The target is a RusA family crossover junction endodeoxyribonuclease from Bacillota.

Target sequence: MIKMVLDIPPSVNHCYVNIAGQRKGRKLTEAAKNWKLLAGYEANQAKRKQGWIYPDKDEKIVLLLWAFWPDRRPRDMNNCHKLLPDALENVLFENDKNVLVRDMDFSFDAKRPRLEIVVARKDEVDVNETQY

Starting minibinder sequence: MSKKEKKKKLPRQDKQLVKNFFKVAKYINKKAKKLLRENPGDLKGVGEEYKDDVISNISYMLNRYKVIMKSN

Computed backbone of the complex, before any changes:
């Protein structure tokens, strides 16, 4: 497994805009593109420094998320479920079809707002999945 | 004197690559400042992390630039 820390991503309302000159279709904002770029960069650094064995295409990967909000305004982690797997694609795994995102907890830290992430194989974290 | 000098433009992929390089560079500088604030007694450790980040960003830019120059 590997661990990394990212900035809080942009809110869902600030991740997409309508494509100019089109009635339908949306594109990512610059803020969302930048967050994805930096998330991919940090994932690559974590891969290099901590050792990440690239999964087989059928292996399930879990992303365990802890959010640390800068204040107590209402927030959720919904935009992470799309942006984060997209950012990690072709860095930690080939595609996101077998990626499971798990919201573990949230808390507050005005000094260091952040998203803490563990990337692991599902069977590494589900050690007690001895079922029938 | 009738001929106008044509300005050479970077291909769209090269322009985006240069933009991304500087976005990551700005991020690396911010990251190093934060690490130094959080670890004021570990200048060597913060310095080594910053050095590794700078080299990694440059290596990515150079590799991508080589690919672009070969395809032209």
């Amino acid at each position: 497994m590997i661990k990394m820390v990212l900035d809080i991503p942009p809110s869902v309302n600030h991740c997409y805009v309508n494509i100019a000159g089109q009635r339908k279709g949306r594109k990512l904002t610059e803020a969302a593109k930048n967050w994805k770029l930096l998330a991919g960069y940090e994932a690559n650094q974590a891969k290099r420094k901590q050792g990440w064995i690239y999964p087989d295409k059928d292996e399930k990967i879990v992303l365990l998320l802890w959010a640390f909000w800068p204040d107590r305004r209402p927030r959720d982690m919904n935009n992470c479920h799309k942006l984060l797997p997209d950012a990690l694609e072709n860095v930690l795994f080939e595609n996101d079809k077998n990626v499971l995102v798990r919201d573990m907890d949230f808390s507050f830290d005005a000094k260091r707002p952040r998203l803490e992430i563990v990337v692991a194989r599902k069977d590494e974290v589900d050690v007690n999945e001895t079922q029938y | 004197m009738s001929k106008k000098e044509k300005k050479k433009k970077l291909p769209r992929q090269d322009k985006q690559l240069v933009k991304n390089f500087f976005k990551v560079a700005k991020y690396i500088n911010k990251k190093a400042k934060k690490l130094l604030r959080e670890n004021p007694g570990d200048l060597k450790g913060v310095g080594e992390e910053y050095k590794d980040d700078v080299i990694s960003n440059i290596s990515y830019m150079l590799n991508r630039y080589k690919v672009i120059m070969k395809s032209n």

All structures and binding outcomes here are computer predictions, not measurements.

Is the I28Y+K31Y variant likely to gain or lose affinity relative to the starting design? It is likely to lose a great deal. On the binder's first helix, Ile28 rests against target Tyr41, and Lys31 forms a salt bridge with target Glu42. The tyrosines add bulk and remove a charge, either of which could explain why the variant has no reliable predicted placement.

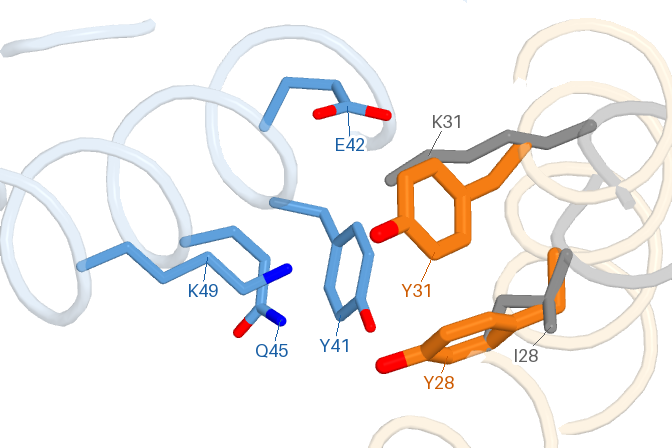
I28Y+K31Y overlaid on the earlier pose near target Tyr41 and Glu42, with old side chains gray, new ones orange and target residues blue. Each close-up shows one of several predicted models, with close polar atoms joined by dashes; the text goes by what most predictions agree on, which may be fewer bonds.

Does Y27W+K31Y make a better, worse or equivalent binder? A far worse one, by prediction. Binder Tyr27 lies against target Leu38, Tyr41 and Glu42 and hydrogen-bonds to that glutamate. Tryptophan lacks the hydroxyl, and the charge at 31 goes too, so both polar links to Glu42 are at risk. No convincing complex emerges.

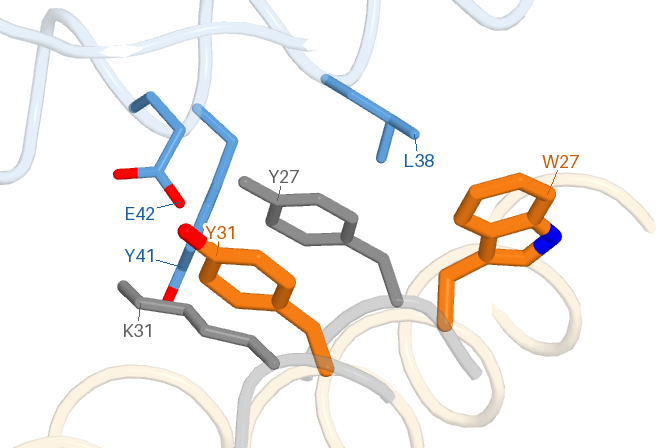
Y27W+K31Y overlaid near target Leu38, Tyr41 and Glu42.

Is E38G+E49W a help, a hindrance or neither? A major predicted hindrance. Binder Glu38 only grazes target Arg112, but Glu49, on the second helix, pairs with target Lys49. Tryptophan cannot keep that salt bridge, and glycine may loosen the first helix; either could account for the uncertain docking.

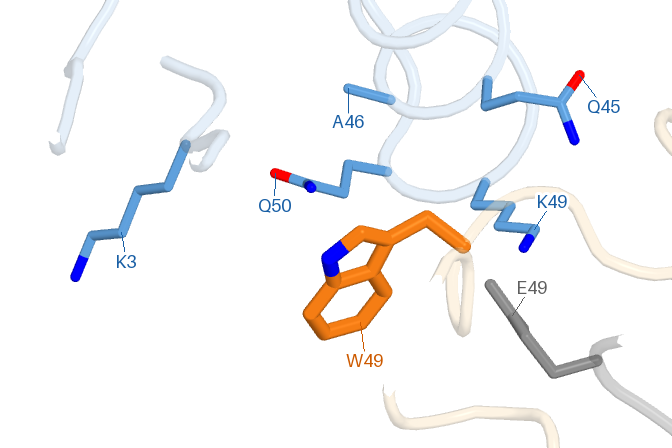
E49W overlaid near target Gln45 and Lys49.

Should D53V raise or lower affinity? It is expected to lower it sharply. Binder Asp53 leans on target Tyr41 and hydrogen-bonds to it and to Gln45, whereas valine keeps only a backbone bond to Tyr41. New contacts from binder Ser56 to Tyr41 and from binder Tyr60 to target Leu37 do not compensate. Valine branches close to the backbone, which may suit this helical site poorly.

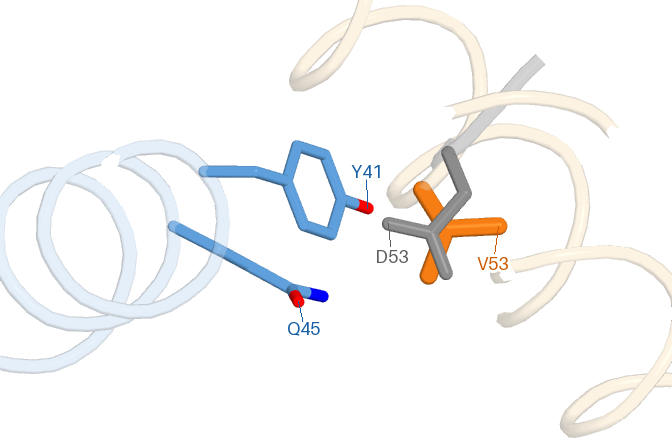
D53V beside target Tyr41 and Gln45.

Evaluate D52H+S56A: better, worse or equivalent? Much worse in the model, with no dependable bound arrangement. Binder Asp52 forms salt bridges with target Arg48 and Lys49 and a hydrogen bond with Gln45, while binder Ser56 bonds to Arg48. Removing both carboxylate and hydroxyl probably leaves this basic patch short of partners.

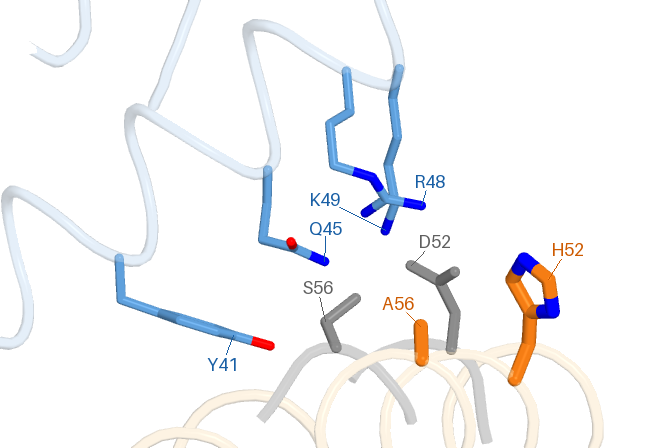
D52H+S56A overlaid near target Gln45, Arg48 and Lys49.

What is the verdict on K34H+D52G: help, hindrance or neither? A severe hindrance to predicted binding, and the binder's placement is unresolved. Binder Lys34 has no lasting target contact, so suspicion falls on losing the salt bridges of Asp52 and putting glycine in a helix, though this step does not separate the mutations.

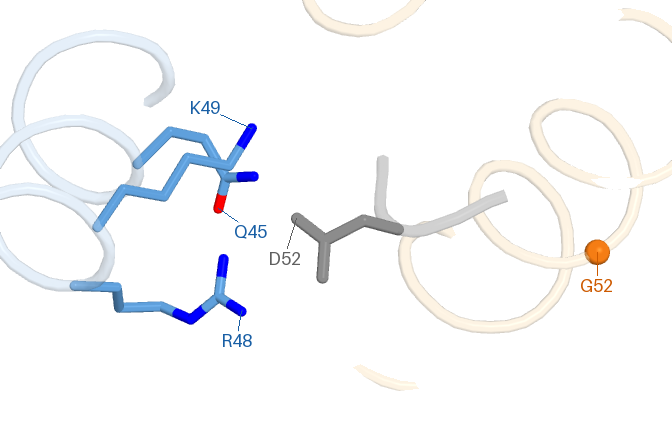
D52G overlaid near target Gln45, Arg48 and Lys49.

Is I28L+D53N likely to gain or lose affinity? Likely to lose heavily. Binder Ile28 and Asp53 both touch target Tyr41, one from each helix. Leucine shifts a branch and asparagine removes a charge, yet these modest changes leave no trustworthy complex, suggesting that the fit around this ring is sensitive.

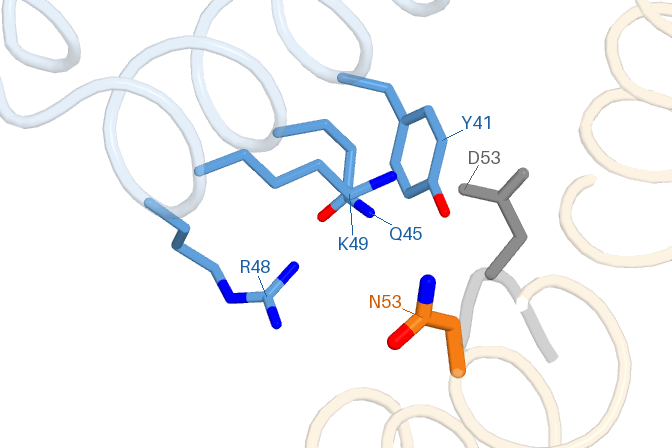
D53N overlaid near target Tyr41 and Gln45.

Is K23Q+E38D a better binder, a worse one or an equal? It is modelled as far worse, without a well-defined binding position. Binder Lys23 forms a salt bridge with target Glu30, hydrogen-bonds to Asn34 and lies along Asn34 and Leu37. Shorter, neutral glutamine cannot supply that charge, although shortening the binder's peripheral Glu38 may also contribute.

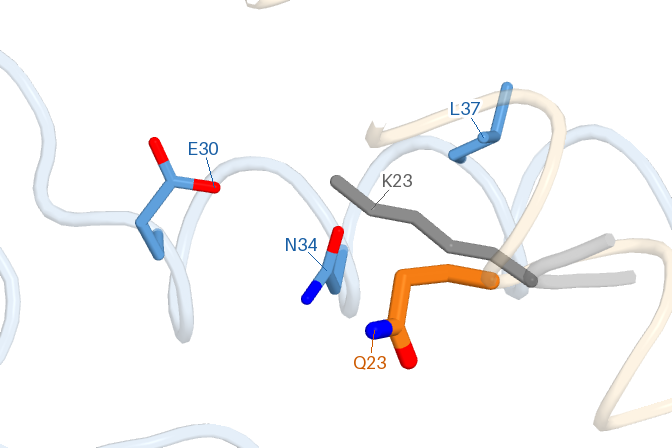
K23Q beside target Glu30, Asn34 and Leu37.

Does N63I help, hinder or do neither? It greatly hinders predicted binding, and the docking becomes unreliable. Binder Asn63 has no steady target partner in the starting design, so contacts do not explain the cost of a hydrophobic side chain here. The starting sequence remains the best design so far.

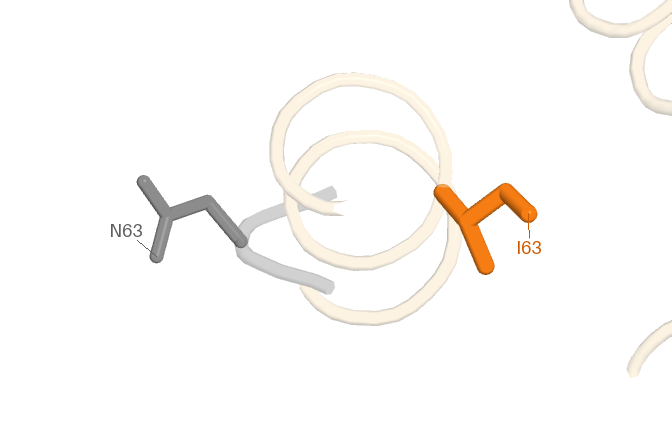
N63I overlaid on the earlier pose, with no target residue close enough to draw.

Would P11K+N20D gain or lose affinity? It is predicted to gain a great deal and becomes the best design so far. Binder position 11 has no steady contact before or after, and position 20 touches target Leu37 either way. The changes lie elsewhere: binder Ser56 settles against target Tyr41 and Gln45, and binder Ser59 bonds to target Asn44. Meanwhile, binder Asp52 loses its bond to Gln45, and Asp53 its packing against Tyr41, suggesting a reseating of the second helix.

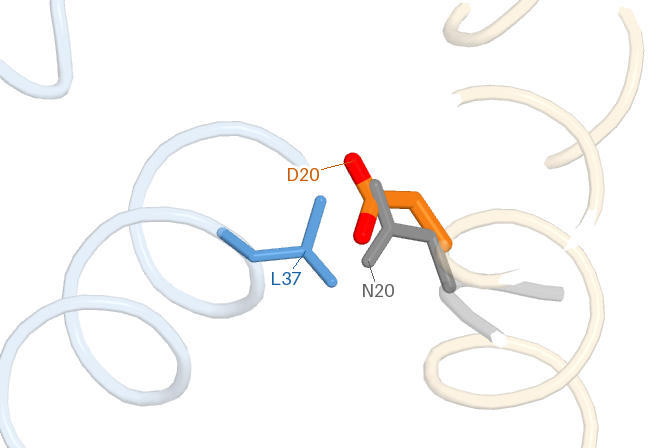
N20D beside target Leu37.

With binder Lys11 retained, is D20N better, worse or equivalent? Far worse, as computed. Asparagine still touches target Leu37, but the new packing of binder Ser56 and the bond from Ser59 disappear, although Ser56 gains a hydrogen bond to target Gln45. This reversal isolates Asp20 as important, presumably through its charge, and the aspartate stays.

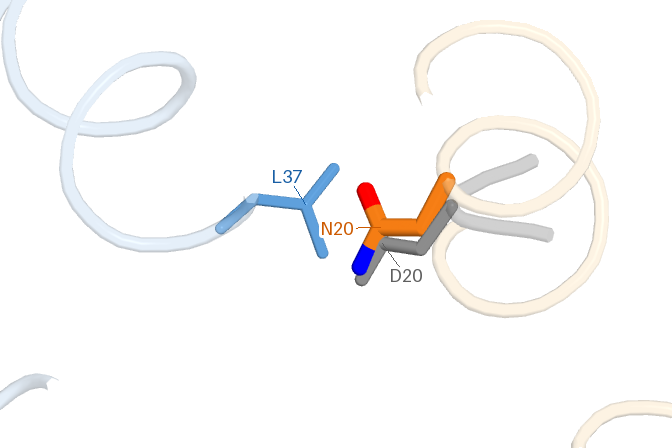
D20N beside target Leu37.

Is D53M a help, a hindrance or neither? A predicted help, and it joins P11K+N20D in the best design so far. Methionine gives up the aspartate's side-chain bonds to target Tyr41 and Gln45, keeping the backbone bond to Tyr41. Elsewhere, binder Glu49 bonds to Gln45, and binder Asn57 and Tyr60 meet target Tyr41 and Val91, respectively. Valine loses the same bonds, so methionine's flexibility and ease in a helix may be the difference, though the two are tested in different backgrounds.

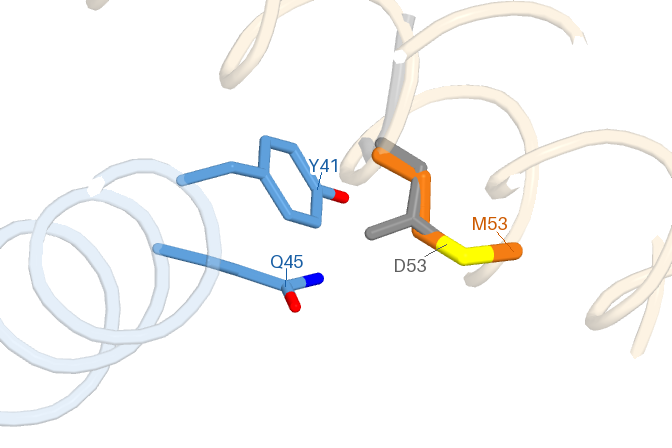
D53M beside target Tyr41 and Gln45.

Is R64L likely to gain or lose affinity? Likely neither, and it is not kept. Binder position 64 only brushes target Leu37, whether charged or hydrophobic. An added contact between binder Lys23 and target Asn34 brings no evident benefit.

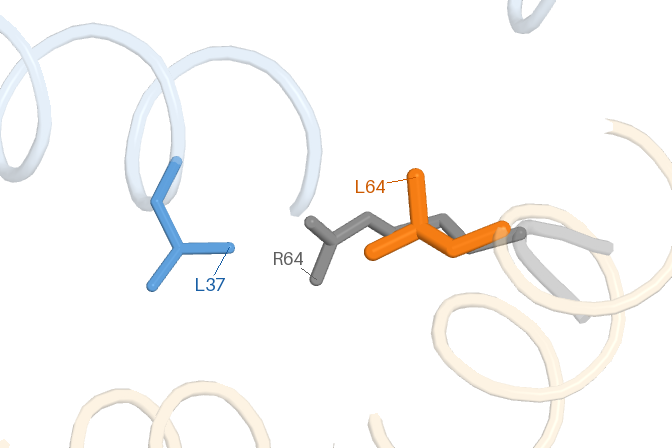
R64L near target Leu37.

How does Y60R+N63D compare: better, worse or equivalent? It is a worse binder in the prediction. Binder Tyr60 spreads across target Leu37, Gly40, Tyr41, Asn44 and Val91 and bonds to the Leu37 backbone. Arginine retains only Asn44 and Val91, adding a bond to the backbone of target Asn90. Binder position 63 loses its own bond to that backbone and merely skims target Asn44 and Lys47. Binder Asp52 and Ser56 also lose their links to target Arg48, though Ser56 finds other partners. The missing aromatic ring is a plausible cause, but either mutation could be responsible.

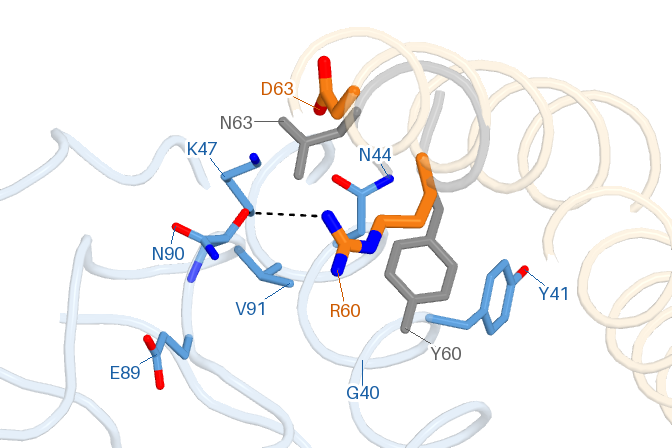
Y60R+N63D among target Gly40, Tyr41, Asn44, Asn90 and Val91.

Would S59H help or hinder binding? Neither, really, according to the model, so serine stays. The binder trades a hydrogen bond to target Asn44 for histidine packing against target Arg48, apparently an even exchange.

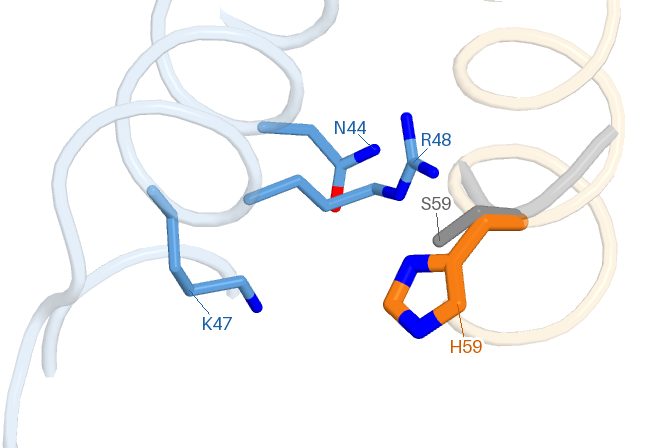
S59H near target Asn44, Lys47 and Arg48.

Should affinity rise or fall with D20I? It is expected to fall. Isoleucine still touches target Leu37, but binder Asn57 and Tyr60 lose their respective contacts with target Tyr41 and Val91. A hydrophobic neighbor evidently does not guarantee that a hydrophobic side chain will do better.

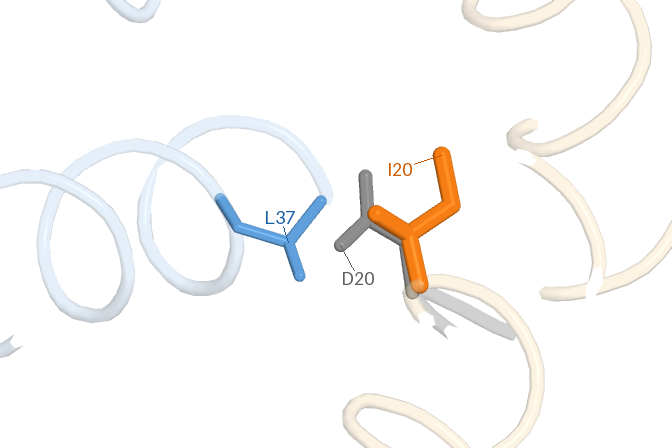
D20I beside target Leu37.

Evaluate I55Y: better, worse or equivalent? Equivalent in predicted binding, so it is not adopted. Binder Ile55 rests on target Arg48, which the larger tyrosine hardly touches. A new backbone hydrogen bond between binder Asp52 and that arginine may offset the loss.

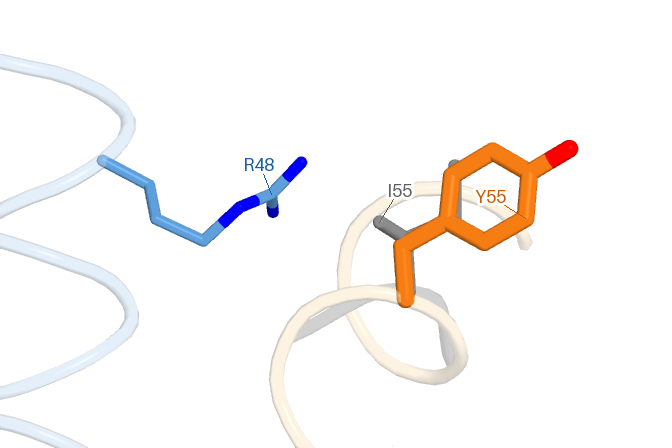
I55Y beside target Arg48.

What is the verdict on D20A+N57D: help, hindrance or neither? A predicted hindrance. Binder Ala20 keeps the contact with target Leu37 but lacks the charge, while binder Asp57 largely loses the asparagine's contact with target Tyr41. The result fits a preference for aspartate at 20, although the two effects cannot be separated.

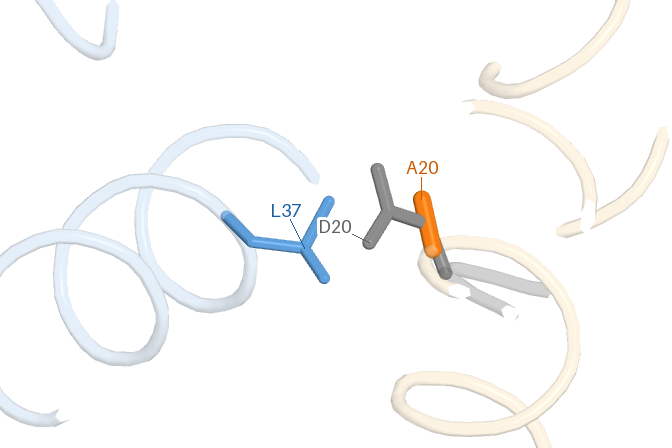
D20A beside target Leu37.

Is L10R+M69K likely to gain or lose affinity? Likely neither; predicted affinity holds, and the pair is not kept. Neither binder position engages the target steadily before or after, which probably explains why both tolerate a positive charge.

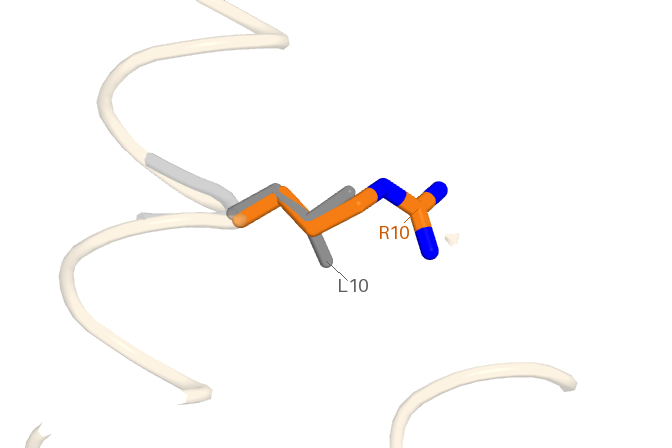
L10R, with no target residue close enough to draw.

The best design overall carries P11K+N20D+D53M and is predicted to bind far better than the start.

Its sequence: MSKKEKKKKLKRQDKQLVKDFFKVAKYINKKAKKLLRENPGDLKGVGEEYKDMVISNISYMLNRYKVIMKSN

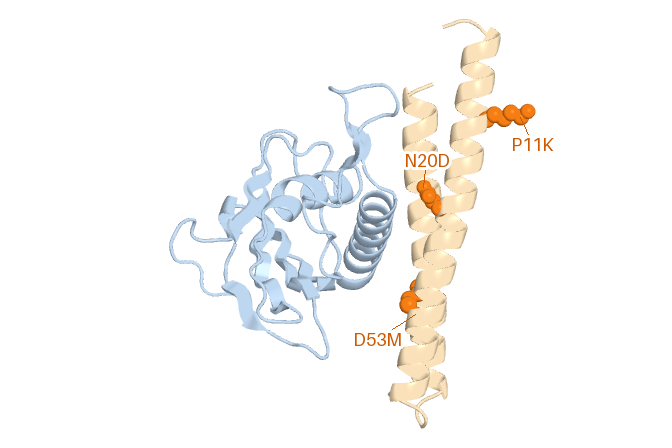
The final complex, with the target pale blue, the binder pale orange and the side chains changed by P11K+N20D+D53M as orange spheres.

The predictions favor a binder that surrounds target Leu37 and Tyr41 with hydrophobic and aromatic side chains: Val24, Tyr27 and Ile28 from its first helix and Tyr60 from its second. Around this center they favor complementary charges, with binder Lys23 and Lys31 facing target Glu30 and Glu42, and binder Glu49 and Asp52 facing target Lys49 and Arg48. Small polar residues complete the surface, as binder Ser56, Asn57 and Asn63 meet target Arg48, Tyr41 and Asn90. Much of this rests on modelled contacts and paired mutations, so individual contributions remain uncertain.

The clearest single preferences in the binder are aspartate over asparagine or isoleucine at 20 and, with Asp20 present, methionine over aspartate at 53. Positions 10, 55, 59, 64 and 69 tolerate the replacements tried without benefit. The predictions argue against removing the complementary charges, enlarging the first-helix residues around target Tyr41 or giving up the binder's ring at 60, and, at least in the starting background, against valine at 53 or isoleucine at 63.